# A nanobody on the face of a helix-turn-helix protein

The surface covered by this nanobody is built around one helix of its target, a helix-turn-helix domain protein from Lactobacillales. That helix presents a valine, a tyrosine, a glutamine and several threonines. Beside it lie the end of another helix and a loop bearing an aspartate.

Target sequence: MQKMTLKTLRTLKNWRQADAAKAIDVSVNTWGNWERGKTEPTVTQAYQIATTFGVSIDDIIFLHKIAV

Starting nanobody sequence: QVQLQESGGGLVQPGGSLRLSCAASGGTGRTYWSSWVRQAPGEGREWVSSINHDTGRTFYADSVKGRFTIARDNVKNTLYLLMDSLKSDDTAVYYCAKTTFSPGTGPSQHWGQGTQVTVSS

Here is the predicted structure of the unmutated complex.
């Protein structure tokens, strides 16, 4: 299983953050925060991201930034 | 468990039209998203279109924008893809997919078996 971050999934398609955000019905800022690990998508959003990029949810690495 | 069955594929000439259907049956829970994804021979899966069931908003890949329309019929529990101005590049197996949530089982992703669309003169 090849696991990929949201950024990698997006950049492999030559999509800008705005393109990915539109496809998932969120703001560009929300998508960017997901890529940086500042916030997380909801579970239903994560599953829709997987569908949009044609992968299983298990193939996606979600970054979790722990505050220090 | 949700079962999805696509239909309406076939052979069509360039410039032609088709309507794909995706009937959903079985299972419980709420559908949050419905999508069409296609795969041409030897290619990866390509997202085509989605509808957000909460907002009713629709989304399209740039390659199909203006030519394809996603629609739903909540009474028949059926998803449609209306395809116009078809091109040879649209040749692929078309899958419907749904993102659902049920309190008992949590989130789920469901895929149909696919329907072949062939655009050839």
């Amino acid at each position: 299983m090849q696991k990929m971050t949201l950024k990698t999934l997006r950049t492999l398609k030559n999509w800008r953050q705005a393109d990915a955000a539109k496809a998932i019905d969120v703001s560009v800022n929300t998508w960017g925060n997901w890529e940086r690990g500042k916030t997380e998508p909801t579970v239903t959003q994560a599953y829709q991201i997987a569908t949009t990029f044609g992968v299983s949810i298990d193939d996606i690495i979600f970054l979790h930034k722990i505050a220090v | 468990q949700v079962q999805l069955q696509e239909s309406g594929g076939g052979l069509v000439q360039p410039g032609g039209s088709l309507r794909l259907s995706c009937a959903a049956s079985g299972g419980t829970g709420r559908t949050y998203w419905s999508s069409w994804v296609r795969q041409a021979p030897g290619e990866g899966r390509e997202w085509v279109s989605s509808i957000n069931h909460d907002t009713g908003r629709t989304f399209y890949a740039d390659s199909v924008k203006g030519r394809f329309t996603i629609a739903r019929d909540n009474v028949k529990n059926t998803l449609y893809l209306l395809m116009d101005s078809l091109k040879s590049d649209d040749t692929a197996v078309y899958y419907c997919a749904k993102t659902t949530f049920s309190p008992g089982t949590g989130p789920s992703q469901h895929w149909g078996q696919g329907t072949q669309v062939t655009v050839s003169s």

Every structure and outcome here is predicted, and none rests on a binding measurement. Residues are numbered sequentially along each chain, without an antibody numbering scheme.

In the starting model, the binder's S35, S50 and T99 form hydrogen bonds to target Q48, while binder W33 lies against target I24, D25 and Q48. CDR2 engages target D25 through hydrogen bonds from N52 and T55 and a salt bridge from R57. CDR3 reaches across target V43, Y47 and T51, and the framework residues W47 and W111 extend the footprint. Each variant is made from, and compared with, the working design, meaning the best design so far.

## The CDR3 and CDR2 flanks

With P107A in place, the binder is predicted to outbind the starting design. This CDR3 position rests against target V43 and Y47 whether it holds proline or alanine, so the contacts do not explain the gain. Removing the proline ring may let the backbone settle more comfortably against the helix. A107 enters the working design.

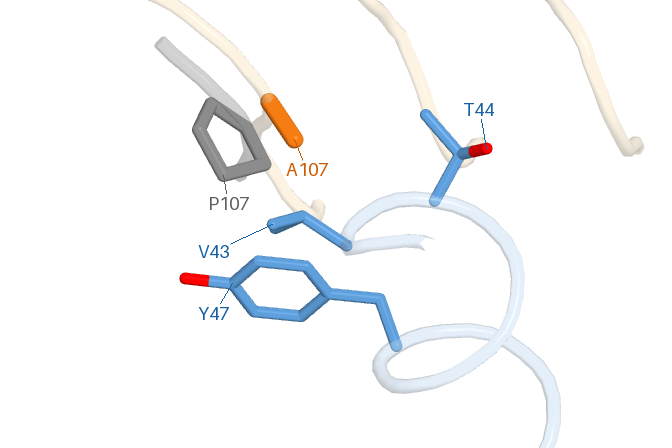
P107A beside target V43, T44 and Y47, with the old side chain in gray, the new one in orange and the target's residues in blue. Throughout, dashed lines are the polar contacts of just the one model drawn; the description keeps to bonds found in a majority of the models.

Against the target, the F59Y variant is predicted to perform worse than the working design. In CDR2, F59 lies against target K22 and D25. Tyrosine keeps those contacts and adds a hydrogen bond to D25. That aspartate already has polar partners in CDR2, so the new bond may not repay the cost of stripping water from the hydroxyl. F59 stays.

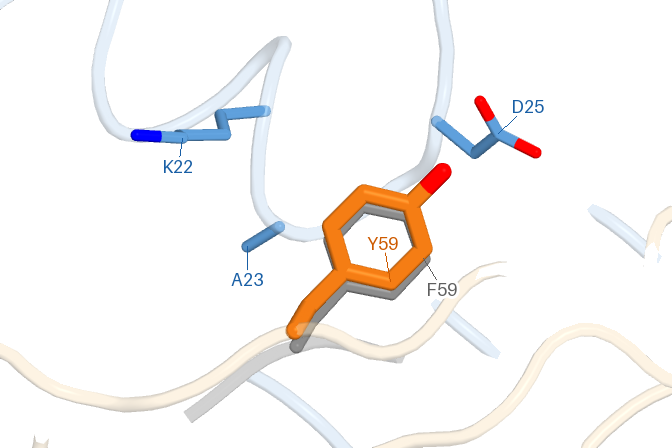
F59Y with target K22, A23 and D25.

Benchmarked against the working design, the T100Y variant ranks lower for predicted binding. T100 in CDR3 only grazes target T44, and the tyrosine finds no lasting contact at all. The larger side chain thus adds nothing to the interface, although the contacts leave the reason for the decline unclear. T100 is kept.

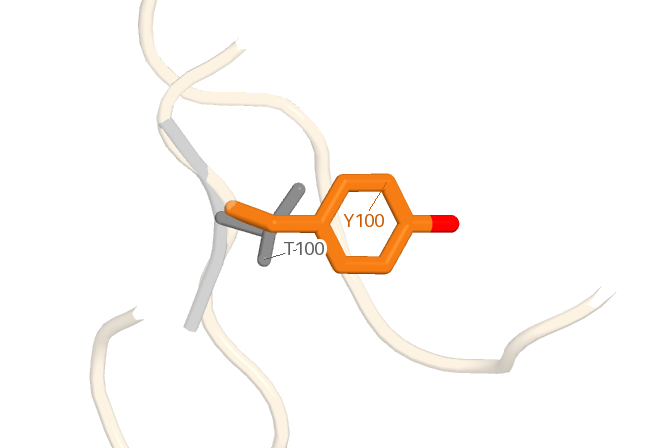
T100Y, with no target residue near enough to be drawn.

## Around target Q48 and along its helix

The CDR1 mutation S35D registers as a large predicted regression from the working design. The serine forms a hydrogen bond to target Q48, whereas the aspartate variant cannot be placed reliably on the target. A plausible reading is that this site accommodates a small, neutral hydroxyl much more readily than a larger, charged group. The mutation is dropped.

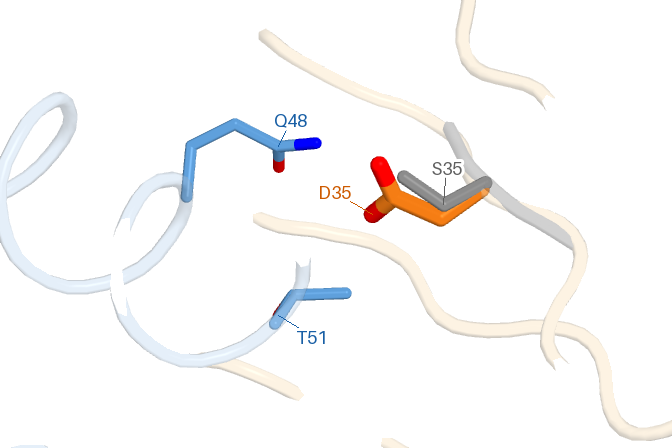
S35D laid onto the earlier design's pose, with target Q48 and T51.

With W33G in CDR1 and Q109L in CDR3, the binder is expected to fall far short of the working design. Glycine removes the indole that covers target I24, D25 and Q48. Leucine replaces a glutamine that leans on target Y47 and forms a hydrogen bond to T51. No dependable binding pose emerges, and this pair alone cannot show how much either mutation contributes. Neither is retained.

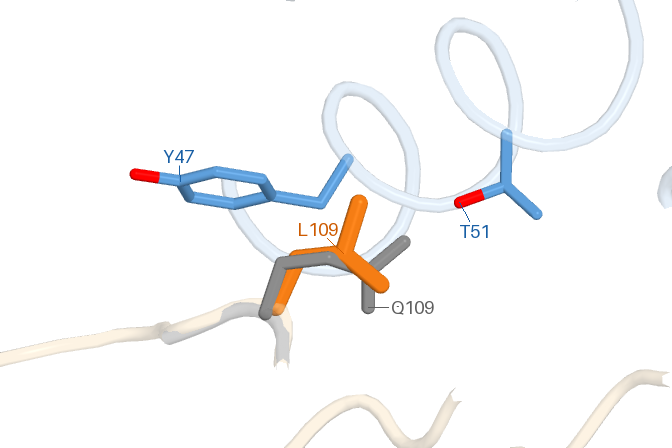
Q109L laid onto the earlier design's pose, with target Y47 and T51.

The S50Y variant, altered in CDR2, performs far worse than the working design in the predictions. Like binder S35, S50 offers a short hydroxyl side chain to target Q48. With tyrosine there, the binder's placement becomes uncertain. Tyrosine also has a hydroxyl, but carries it beyond a rigid ring that probably crowds the site. S50 remains.

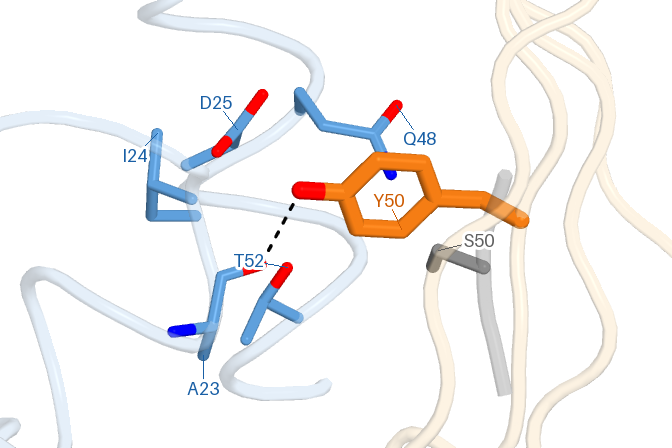
S50Y with target A23, I24, D25, Q48 and T52.

## The surface around target Y47

Set against the working design, the variant combining A107M and Q109V ranks higher for predicted binding. Methionine keeps alanine's contacts with target V43 and Y47 and also reaches T44, which binder T99 ceases to touch. Valine stays against target Y47 but gives up glutamine's hydrogen bond to T51. A more nonpolar CDR3 face may suit the tyrosine ring, though this comparison cannot credit either mutation separately. Both are carried forward.

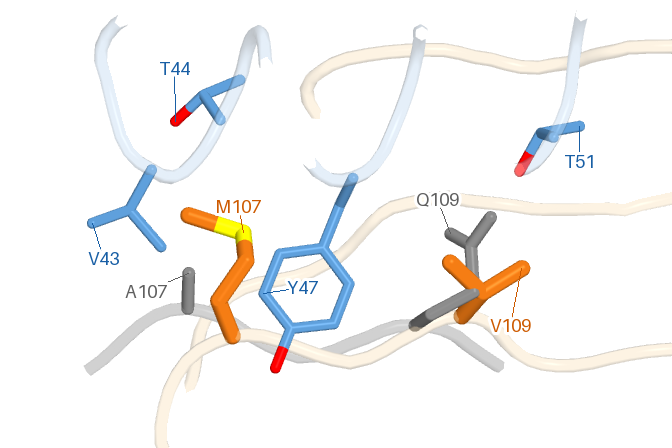
A107M and Q109V with target V43, T44, Y47 and T51.

Pairing W33G with V109Q brings a large computed setback relative to the working design. Where tryptophan covers target I24, D25 and Q48, glycine scarcely reaches Q48, and the binder shifts position. Q109 retains the contact with target Y47, meets S56 and forms hydrogen bonds to the backbone of V55 and I57. Binder T99 picks up target Y47 and T51, and binder W111 picks up G54.

Meanwhile, the binder's S35, S50 and T99 all lose their hydrogen bonds to target Q48. The new contacts seem a poor exchange for that central arrangement, and the working design keeps W33 and V109.

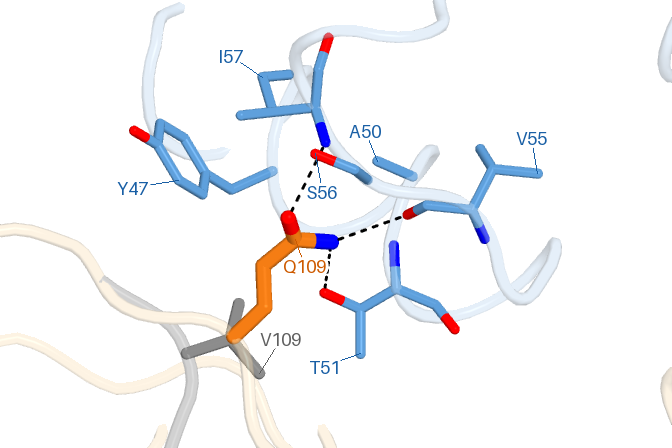
V109Q with target Y47, A50, T51, V55, S56 and I57.

With T99V in CDR3, the binder is predicted to outbind the working design. Valine has nearly the shape of threonine, with a methyl in place of the hydroxyl. The hydrogen bond to target Q48 disappears, and the side chain settles against target Y47. Nonpolar contact with the ring appears to be worth more here than the lost bond, perhaps because Q48 has other partners. V99 joins the working design.

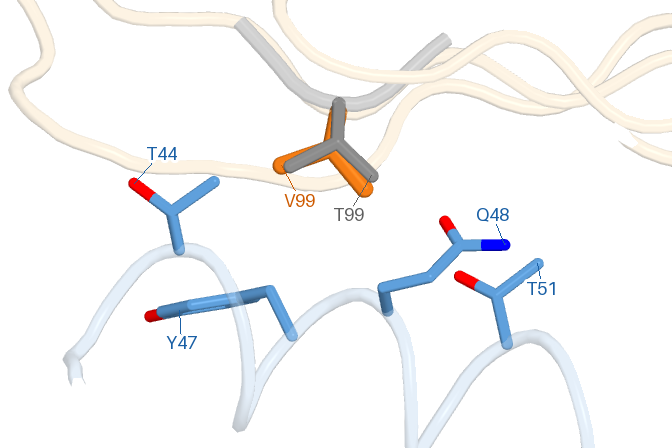
T99V with target T44, Y47, Q48 and T51.

## CDR1 against target Q48

Against the target, the S35Q variant is expected to perform far worse than the working design. It replaces the serine that bonds to target Q48 and yields no trustworthy model of the complex. Glutamine is neutral and can form hydrogen bonds, so the likely difficulty is its length, which would carry the polar group past the serine's position. S35 is retained.

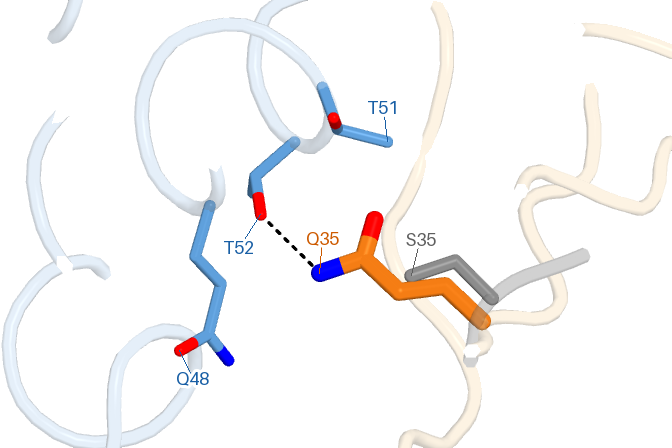
S35Q with target Q48, T51 and T52.

Compared with the working design, S35M ranks far lower for predicted binding. Methionine cannot reproduce the hydroxyl's bond to target Q48, and again the pose is unresolved. Acidic, neutral polar and nonpolar replacements all fare badly here, and all are larger than serine, which suggests that space is limiting. The serine stays.

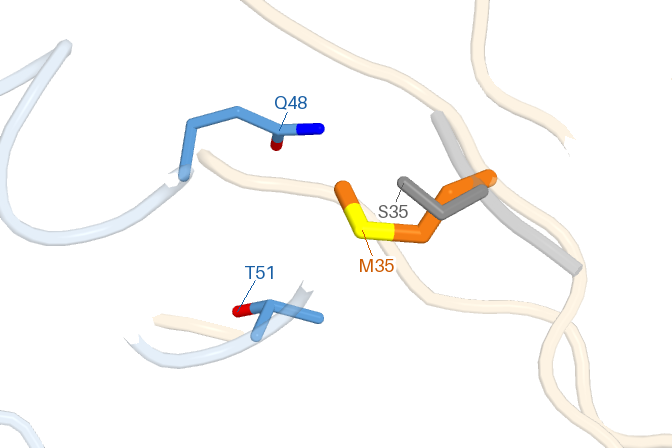
S35M with target Q48 and T51.

W33T amounts to a steep predicted decline from the working design. The tryptophan's contacts with target I24, D25 and Q48 give way to a complex with no well-defined arrangement. A short, branched side chain presumably cannot span the distance from the aspartate loop to the central helix as the broad indole does. W33 is kept.

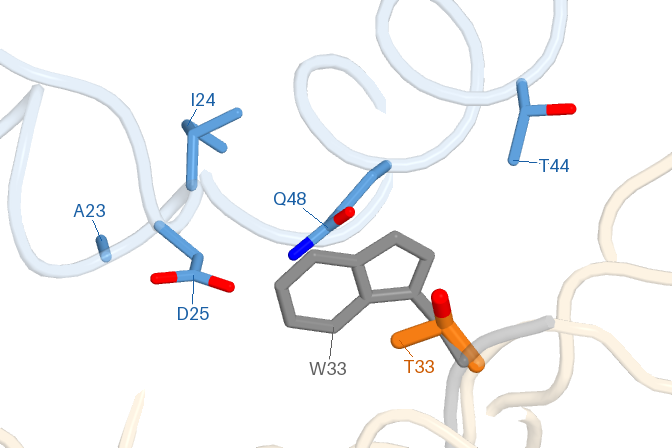
W33T with target A23, I24, D25, T44 and Q48.

## CDR3 against target V43, T44 and Y47

With M107A restoring alanine, the binder is predicted to bind better than the working design. Alanine still touches target V43 and Y47, but the methionine's contact with T44 and a backbone hydrogen bond to Y47 are lost. Elsewhere, binder V99 now reaches target T44, and binder D62 no longer sits near the like charge of target D19. Either adjustment could contribute.

A107 is carried forward. The result also hints that Q109V drove the earlier gain made together with A107M, although position 99 has changed in between.

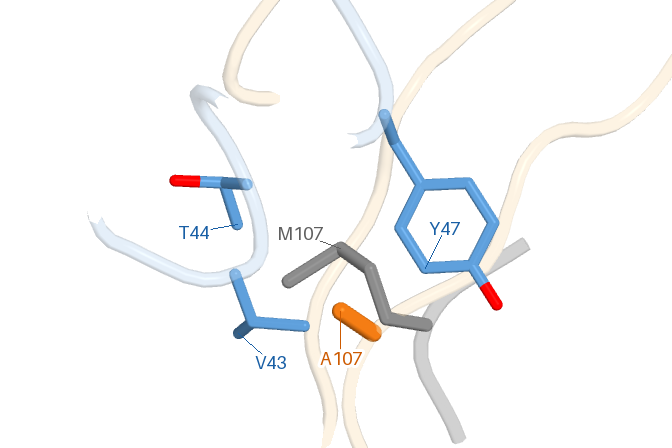
M107A with target V43, T44 and Y47.

The V99S variant performs far worse than the working design in the calculations. Valine fits against target T44 and Y47, while the serine variant has no convincing bound pose. Threonine supports a defined interface in earlier designs, so a hydroxyl alone is unlikely to be the trouble. Loss of the branched shape shared by valine and threonine is the more plausible cause, and V99 stays.

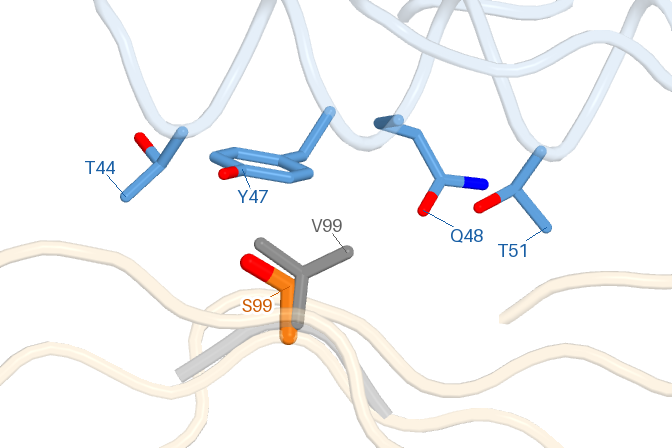
V99S laid onto the earlier design's pose, with target T44, Y47, Q48 and T51.

## Nonpolar contacts across the interface

Benchmarked against the working design, W33G alone ranks far lower for predicted binding. Without the ring lying over target I24, D25 and Q48, the binder cannot be positioned with any certainty. Removing this tryptophan is therefore enough for a large loss, and it could account for the earlier paired variants containing G33. The mutation is set aside.

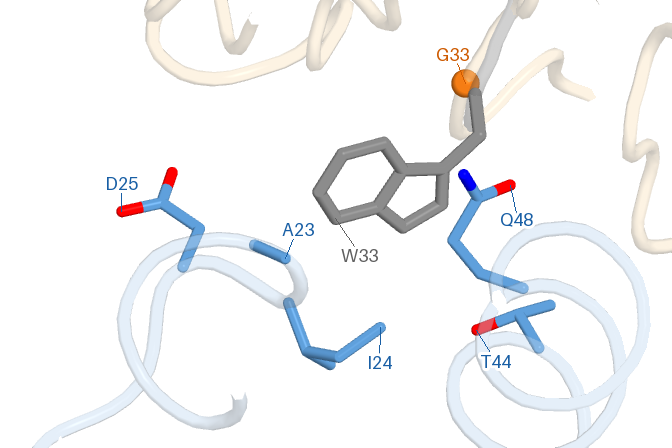
W33G laid onto the earlier design's pose, with target A23, I24, D25, T44 and Q48.

A107I registers essentially no predicted change from the working design. Isoleucine preserves the contacts with target V43 and Y47 and adds T44, much as methionine does. The position seems to have room for a larger side chain, but the extra contact brings no evident benefit. The working design keeps A107.

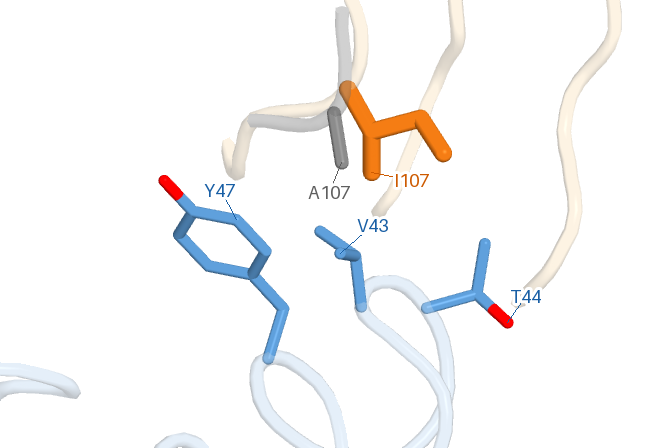
A107I with target V43, T44 and Y47.

With F59G in place, the binder is predicted to underperform the working design by a wide margin. The phenyl ring rests on target K22 and D25, whereas glycine makes no persistent contact. Although binder V109 gains target T51, the binder's S35 and S50 lose their hydrogen bonds to Q48, and V99 parts from T44. The ring may therefore help to hold the whole binding face in register. F59 is retained.

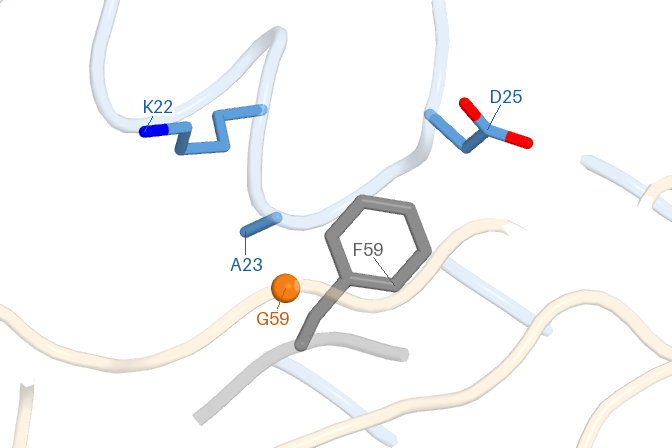
F59G with target K22, A23 and D25.

## The interface as a whole

The best design of the series carries T99V, P107A and Q109V, all in CDR3. It ranks far above the start for predicted binding, and its interface is modelled with confidence.

Final nanobody sequence: QVQLQESGGGLVQPGGSLRLSCAASGGTGRTYWSSWVRQAPGEGREWVSSINHDTGRTFYADSVKGRFTIARDNVKNTLYLLMDSLKSDDTAVYYCAKVTFSPGTGASVHWGQGTQVTVSS

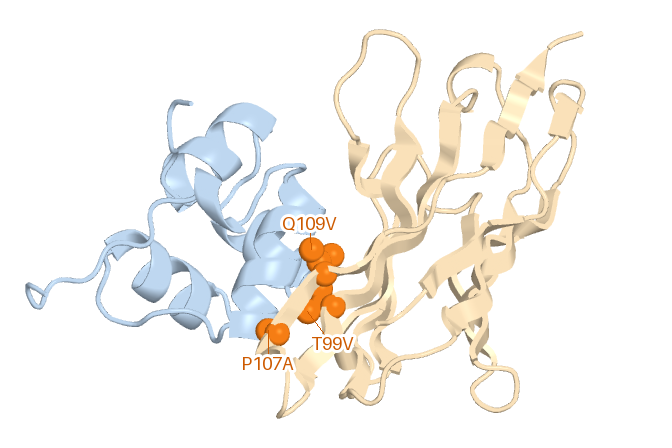
The whole final complex, with the target in pale blue, the binder in pale orange and the side chains that differ from the start as orange spheres.

At the centre of this surface, the predictions favor a broad aromatic side chain beside small hydroxyls: binder W33 over target I24, D25 and Q48, with binder S35 and S50 bonding to Q48. Next to target K22 and D25, they favor phenylalanine at binder position 59. The binder's N52, T55 and R57 supply polar partners for D25, its Y32 and F101 meet target T44, and its framework tryptophans cover target W15, T51 and T52. These supporting positions are not varied, so their importance is untested.

Around target V43, T44 and Y47, the favored side chains are compact and nonpolar: valine at binder position 99, alanine at 107, where isoleucine does about as well, and, on less direct evidence, valine at 109.

The predictions argue against enlarging the binder's S35 or S50, shrinking its W33, F59 or V99, and placing tyrosine at 59 or 100. An added hydrogen bond or contact is no assurance of a better design. The favored binders preserve the close polar fit around target Q48, keep the aromatic rings beside it and offer a nonpolar face to target Y47.